User: Which surface does this minibinder cover on its target, a winged helix-turn-helix transcriptional regulator from Chloroflexota?

Target: MDRNTNPAAQKLLRVFMQFNKVEWHQRSIAGCTLSEIRVLFCIRKSTKSDTSEMKVSEISKLLHVTSPTITQLLKGLEANGLVTRHIDPTDRRAVGIALTEKGEMVTQQAADAFSASFEGLVEYLGEEQSYQLAELLSKVFRYFKENAASADHSPWNGDEVA

Starting binder: SERLERIAERLVRENSRKFFGGDFRDASFLPFMYSIARRVLRAFEEEGKSEKEMEEEAAGVLSFFFFLYLNSELYRFFSLYNS

In silico complex, binder last:
């Protein structure tokens, strides 16, 4: 039964389904999951900009996940020797998080792999098609953002878009 | 409809947990994702797709936007660190 007569729409849906099947959330870079890499980058950003250590609550706020989630990710990172926890000598309830030397190395490897992946994509597509892709993705984002504002009124009040 | 709203909420929660390792709370991005889920599910229902087809295809669309969000976030942290 063929209820959809728009071939372009069917092709787009097939591409989206291929994305889902790749299971991107399970991919790893430099031996770390993407969730772990988010935490490492967040911690390194703070370390480079000043000498203060990140707190779990600050990481939770910046990454928009709950503190228990951050605590669980940190346990794995600590077990692998990538981060350390320090109790603030002036406030025993404050626990600071910092990268170890190994953690800095792994984080840099992940940053290099991330950068190389995009450079590889541009090389594969060519510069012209890469710019075209960026323009098309911007239009897709605008379309969904604008149409989200005009959607049916929802009981949970989901009319606005960030 | 109430049914599509519940499906949309569940799909967004399931997908976000896969990408972020737990409960995700970006107040500026989640409303956008819920709006996408509702619109896509409604369109598929109007096309006569089965519930299984609707959920699988909607999950694909959501997965694509979560992937874009994640890469944008990593790029921001990378750029701020190196700038």
């Amino acid at each position: 039964m063929d209820r959809n007569t728009n071939p372009a729409a069917q092709k787009l849906l097939r591409v989206f389904m291929q994305f889902n099947k790749v299971e991107w959330h399970q991919r790893s870079i430099a031996g770390c999951t993407l969730s772990e890499i988010r935490v490492l980058f967040c911690i390194r950003k703070s370390t480079k900009s000043d000498t203060s250590e990140m707190k779990v609550s600050e990481i939770s706020k910046l990454l928009h996940v709950t503190s228990p989630t951050i605590t669980q990710l940190l346990k794995g990172l600590e077990a692998n020797g990538l981060v350390t926890r320090h109790i603030d000598p002036t406030d025993r309830r404050a626990v600071g998080i910092a990268l170890t030397e190994k953690g800095e190395m792994v984080t840099q490897q992940a940053a290099d792999a991330f950068s190389a992946s995009f450079e590889g994509l541009v090389e594969y597509l060519g510069e012209e098609q890469s710019y075209q892709l960026a323009e098309l993705l911007s239009k897709v984002f605008r379309y969904f953002k604008e149409n989200a504002a005009s959607a049916d009124h929802s009981p949970w009040n989901g009319d606005e878009v960030a | 409809s109430e049914r599509l709203e519940r499906i949309a909420e569940r799909l967004v929660r399931e997908n976000s947990r896969k990408f972020f390792g737990g409960d995700f709370r970006d107040a500026s991005f989640l409303p956008f994702m819920y709006s996408i889920a509702r619109r896509v599910l409604r369109a598929f229902e109007e096309e006569g797709k089965s519930e299984k087809e609707m959920e699988e295809e909607a999950a694909g669309v959501l997965s694509f936007f979560f992937f874009l969000y994640l890469n944008s976030e990593l790029y921001r942290f990378f750029s701020l660190y190196n700038s």

Advisor: It covers a largely aromatic surface on the target's helices, including F16, W24, F41, F114 and F144, plus the loop around H64. All structures and outcomes here are inferred by computation, not measured. Each design is compared with the parent, the best binder so far.

User: What does Y81H do?

Advisor: Binder Y81 lies against target R44 and K48. The modelled interface holds level, so the parent stays. Histidine keeps both neighbours and hydrogen-bonds to R44, suggesting tyrosine is replaceable.

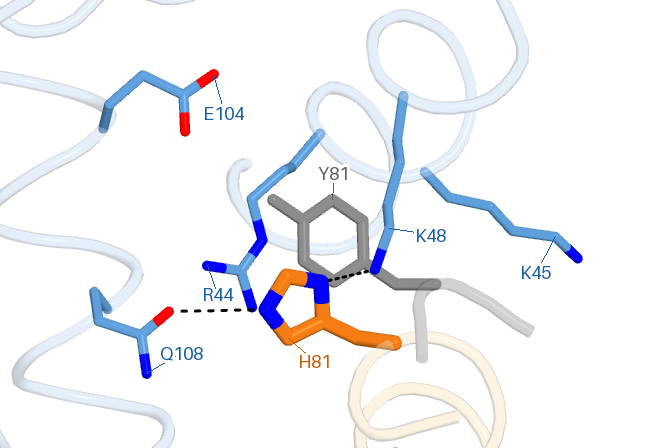
Y81H near target R44 and K48, with the old side chain gray, the new orange and target residues blue. Throughout, dashed lines are the polar contacts of just the one model drawn; a bond that most other predictions lack is treated as absent in the text.

User: And L74M?

Advisor: Binder L74 touches target R38, F41 and F114. Predicted binding is similar. Methionine loses R38 but still covers both rings, which may be enough.

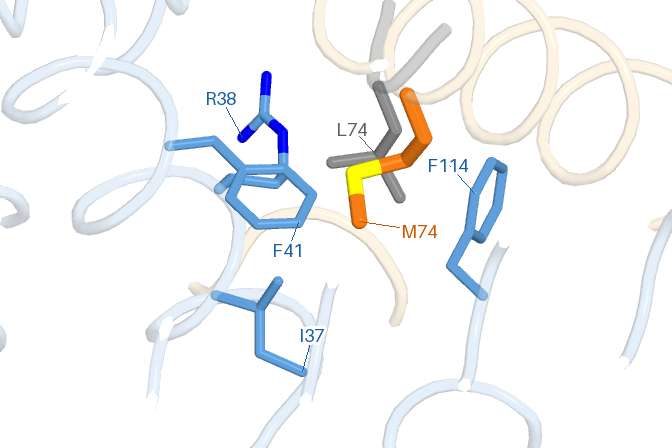
L74M beside target R38, F41 and F114.

User: What about L80E with Y81Q?

Advisor: Binder L80 meets target K45, while Y81 meets R44 and K48. The design is a comparable predicted binder. Glutamate forms a salt bridge with K45 and glutamine hydrogen-bonds to R44, but binder R76 nears the like-charged K45, possibly offsetting this.

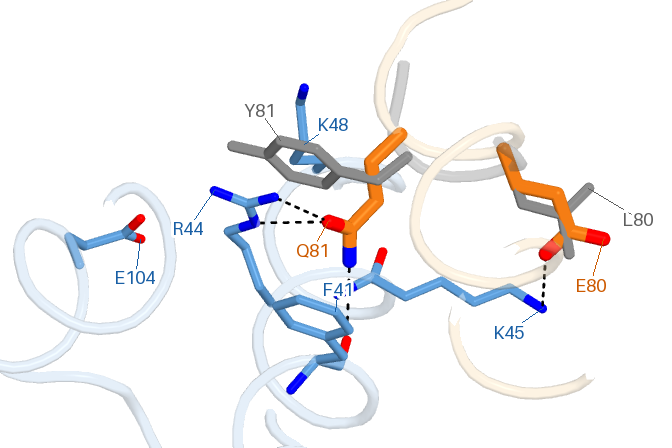
L80E and Y81Q near target R44, K45 and K48.

User: How does F24I fare?

Advisor: This binder loop residue rests on target H64. The modelled interface is essentially unchanged. Isoleucine only grazes H64 and V65, so the ring seems dispensable.

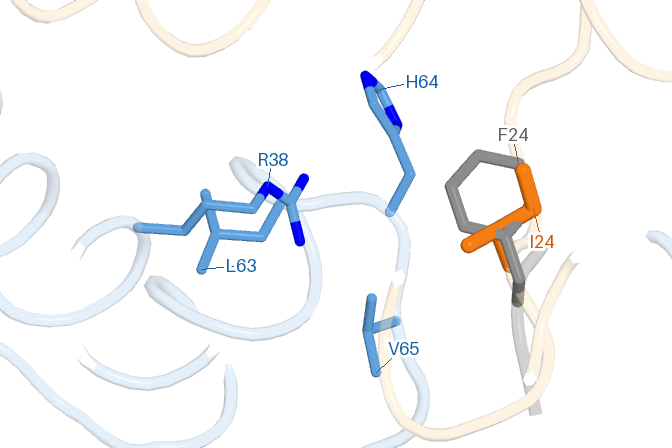
F24I beside target H64 and V65.

User: And F67M?

Advisor: Binder F67, in helix 3, contacts target F19 and W24. Predicted binding stays about level. Methionine retains only W24, apparently enough hydrophobic contact here.

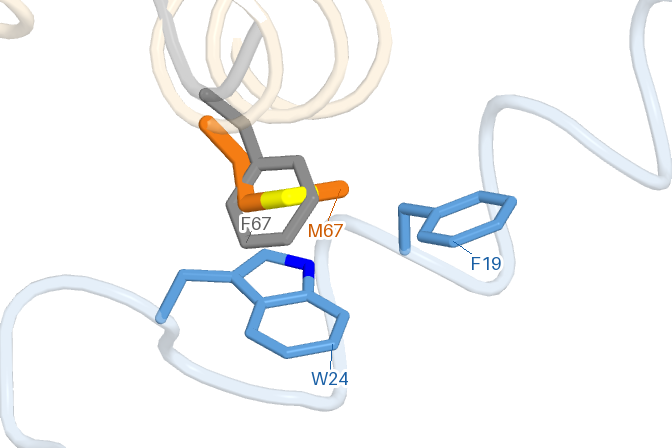
F67M with target F19 and W24.

User: What about F19M, F20K and F77E?

Advisor: Binder F19 touches target W24, H25 and S35; F20 touches R38; F77 touches F41, K45 and L63. This is a far poorer predicted binder. It cannot be placed reliably, so its contacts are unknown. Trading interface rings for charges may be costly, but no mutation is isolated.

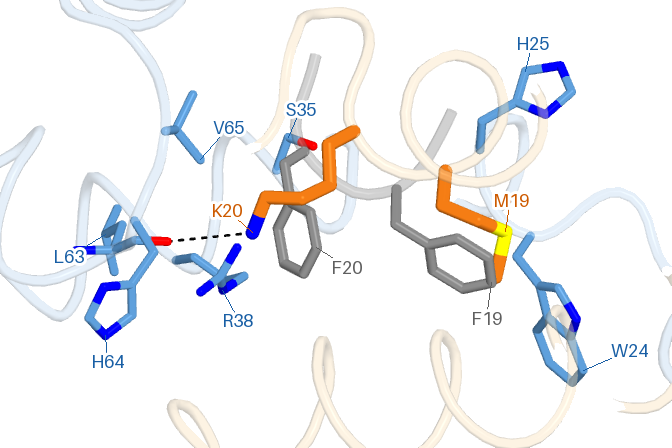
F19M and F20K with target W24, H25 and R38.

User: And F44V with E56K?

Advisor: Binder F44 meets target L13, and E56 skims N20. The modelled interface is no better or worse, so the starting design remains the parent. Valine loses steady contact and lysine merely brushes target M17, suggesting both positions are peripheral.

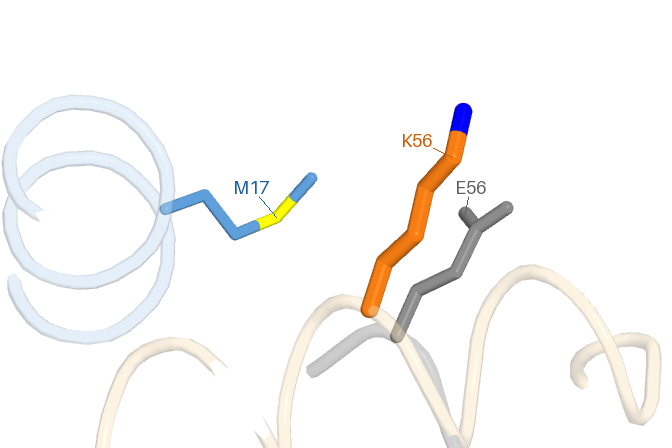
E56K near target M17.

User: What do D26N and A27R do?

Advisor: In the binder's loop, D26 touches target H64, while A27 has no lasting partner. The modelled interface improves, and both mutations carry forward. Asparagine adds a hydrogen bond to H64, while arginine stays unengaged. That bond is a plausible cause, though the mutations are not separated.

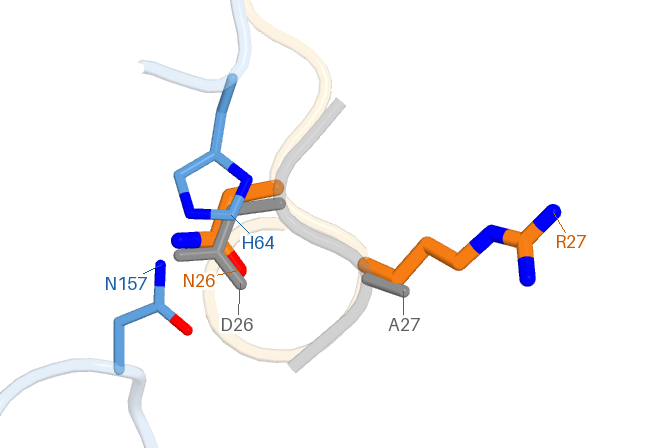
D26N and A27R with target H64 and N157.

User: How about E9R, K18R and R39Y?

Advisor: Binder E9 has no steady contact, K18 bonds to the target backbone at N20, W24 and H25, and R39 bonds to Y143 and N147. The design is a better predicted binder and becomes the parent.

R9 reaches target W156 and the backbone of P155. R18 keeps the backbone bonds, adds a bond to target N20's side chain and lies along V22 and E23. Y39 bonds to target Y143 and contacts F144, N147 and A148. Arginine's reach and multiple donors, and tyrosine's broad ring, may all contribute.

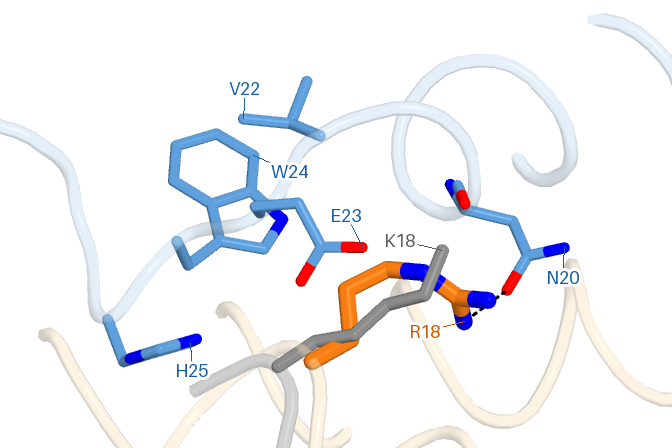
K18R along target N20, V22, E23, W24 and H25.

User: And F19L with F65V?

Advisor: Binder F19 rests against target W24, and F65 against F141 and F144. The modelled interface deteriorates sharply. Leucine only skims target H25, L34 and S35, and valine has no steady partner. Both seem too small to reach those aromatic rings, though either could drive the loss.

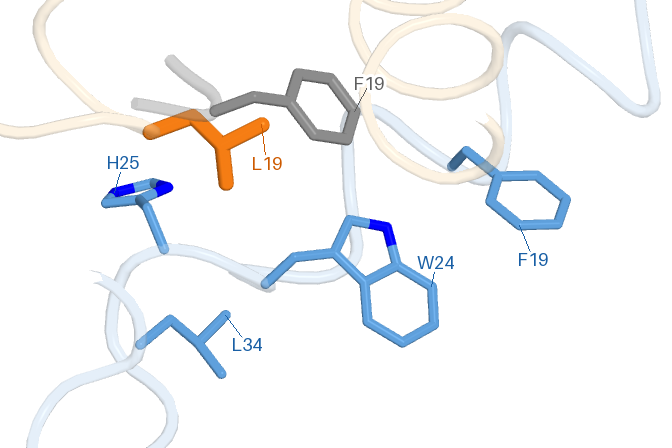
F19L near target W24, H25 and L34.

User: What about N71I, Y75I and F77V?

Advisor: Binder N71 touches target F118; Y75 touches F114; F77 touches F41, C42, K45 and L63. A poorer predicted binder results. I71 keeps F118, but I75 loses F114 and V77 loses K45 and L63. The shorter, branched side chains probably cover this patch less well.

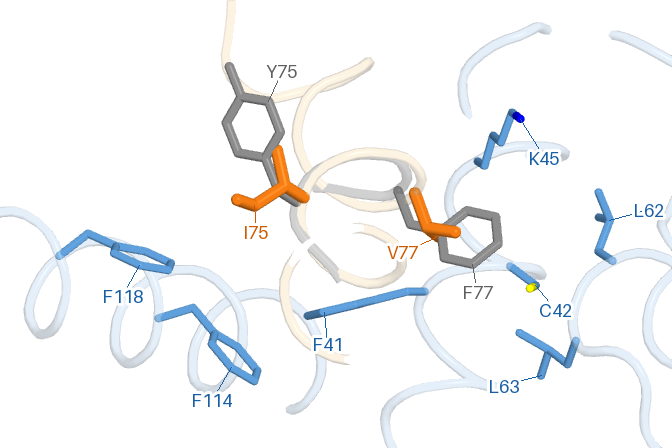
Y75I and F77V with target F41, L63, F114 and F118.

User: And S35R, F65Y and F77Q?

Advisor: Binder S35 brushes target A148 and A149, F65 meets F141 and F144, and F77 occupies the F41 patch. The modelled interface deteriorates greatly. R35 contacts A148, Y65 adds bonds to the target backbone at V140 and F141, and Q77 retains only F41. Burying polar groups may cost more than those bonds repay.

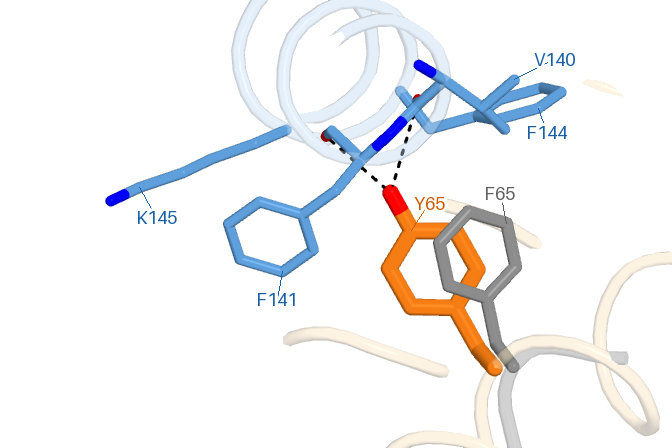
F65Y beside target V140, F141 and F144.

User: What does I36V do?

Advisor: Binder I36, in helix 2, touches target F144 and A148. Predicted binding hardly moves, and the parent stays. Valine gives up A148 but holds F144, probably the more useful contact.

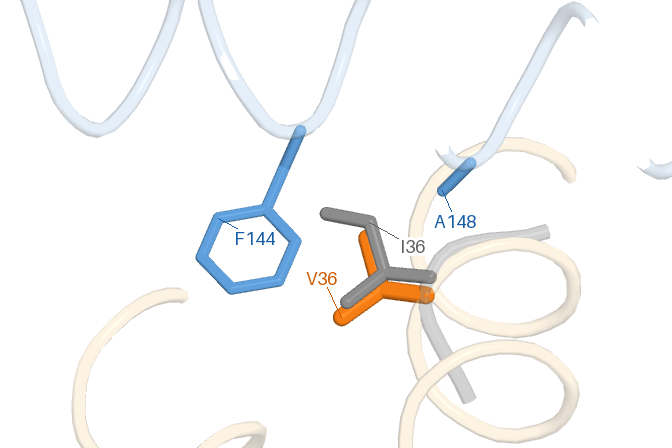
I36V with target F144 and A148.

User: How about R18L, F24K and L80N?

Advisor: Binder R18 bonds to target N20, W24 and H25, F24 touches H64, and L80 touches K45. The design is a much poorer predicted binder, with no dependable placement. Other substitutions at 24 and 80 are tolerated, so losing arginine's side-chain bonds is a suspect, although lysine or asparagine could also be responsible.

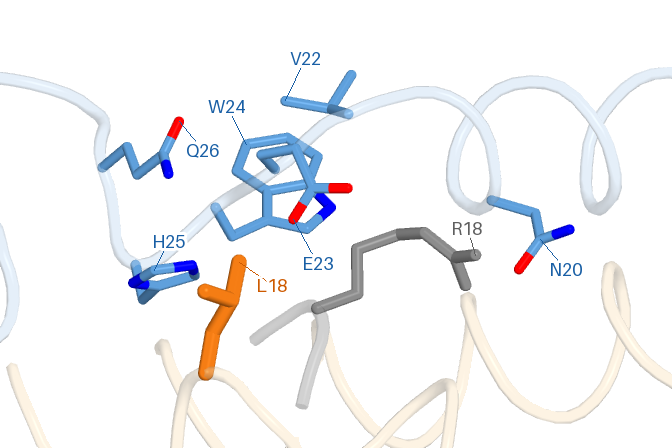
R18L laid onto the parent's pose, near target N20, E23 and W24.

User: And V61A?

Advisor: Binder V61, in helix 3, sits against target F16. The modelled interface deteriorates severely. Alanine still touches F16, but the binder shifts, and helix 1 loses contacts with target W156, E23 and W24. Valine's bulk may act as a spacer that sets the binder's position.

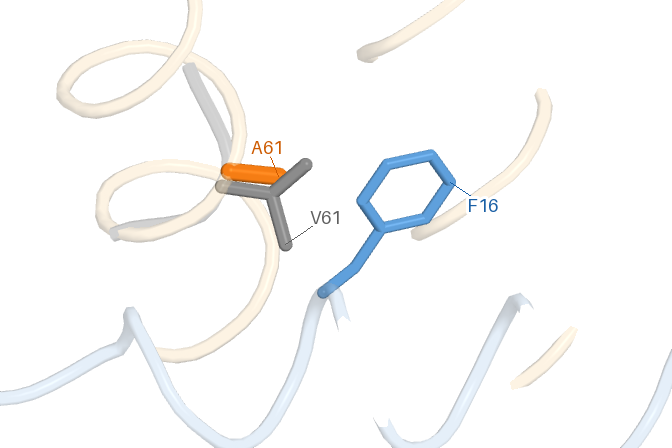
V61A at target F16, with the parent laid onto the new pose.

User: What about F77L?

Advisor: Binder F77 contacts target F41, C42, K45 and L63. The modelled interface improves, and this design becomes the parent. Leucine contacts target R38, F41 and L63, and binder F78 now reaches F41 too. Leucine probably fits more compactly than phenylalanine while offering hydrophobic reach that valine, glutamine and glutamate lack, though those three come with other mutations.

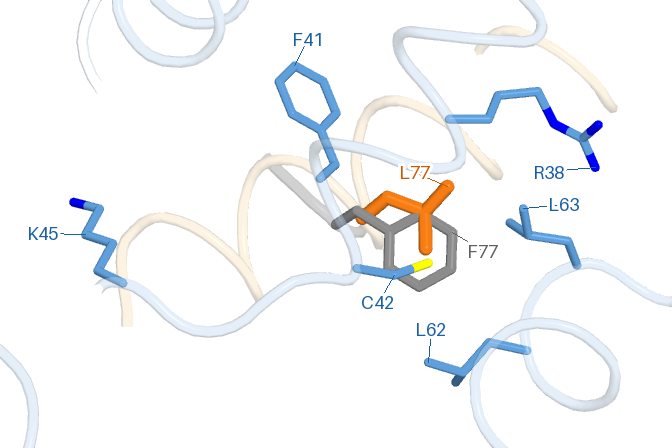
F77L among target R38, F41 and L63.

User: And R25Y, L74M and Y81N?

Advisor: Binder R25 pairs its backbone with target H64; L74 touches L34 and F114; Y81 touches F41, K45 and T107. This is a poorer predicted binder. Y25 adds bonds to target S60, M74 trades L34 for R38, and N81 bonds to R44 and the F41 backbone but gives up tyrosine's packing. That packing may matter more in this parent, but the contacts do not single out a cause.

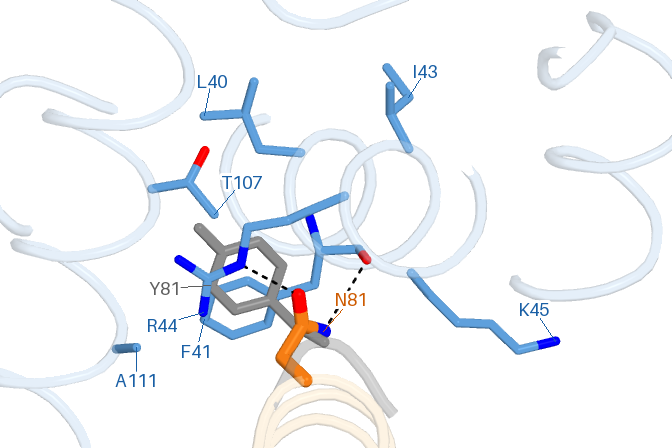
Y81N near target F41, R44, K45 and T107.

User: What does E57V do?

Advisor: Binder E57 lies against target L13. The modelled interface deteriorates. Valine touches target M17 instead, while binder R17 loses its salt bridge to target E23 and R18 loses some packing. The local contacts do not explain these distant losses.

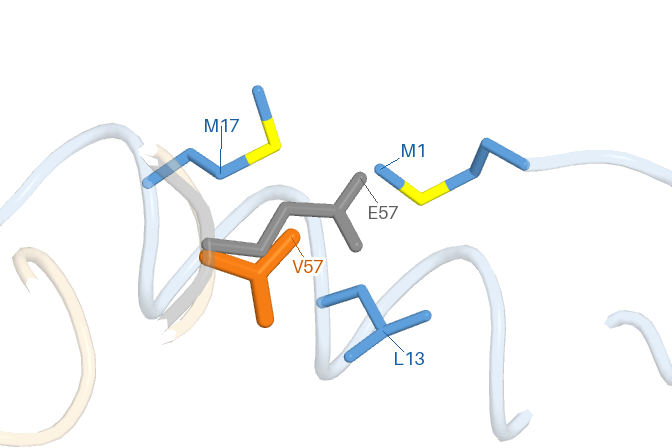
E57V near target L13 and M17.

User: Which design is best overall?

Advisor: The one carrying E9R, K18R, D26N, A27R, R39Y and F77L. It is a far better predicted binder than the start, with a confidently modelled interface.

Final binder: SERLERIARRLVRENSRRFFGGDFRNRSFLPFMYSIARYVLRAFEEEGKSEKEMEEEAAGVLSFFFFLYLNSELYRLFSLYNS

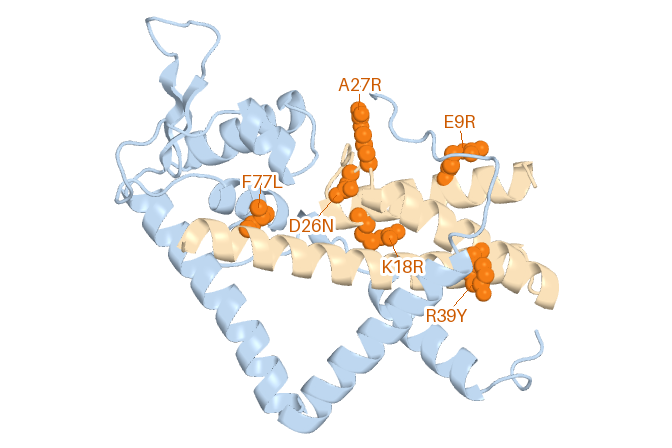
The final complex, with the target pale blue, the binder pale orange and mutated side chains as orange spheres.

User: What does this target want from a binder?

Advisor: The predictions favor a well-fitted hydrophobic face on binder helix 3. Single mutations give the clearest evidence: valine at 61 against target F16, and leucine at 77 against F41 and L63. Grouped mutations support phenylalanines at binder 19 and 65, and tyrosines at 39 and 75, all facing target rings. Around them, the favored polar set is arginine at 9 and 18 and asparagine at 26, reaching target W156, N20 and H64 respectively.

Binder positions 24, 36, 44 and 67 tolerate the smaller hydrophobic residues tried. The predictions discourage shrinking 19, 61 or 65, making 77 polar or charged, and counting on extra hydrogen bonds to replace lost hydrophobic packing.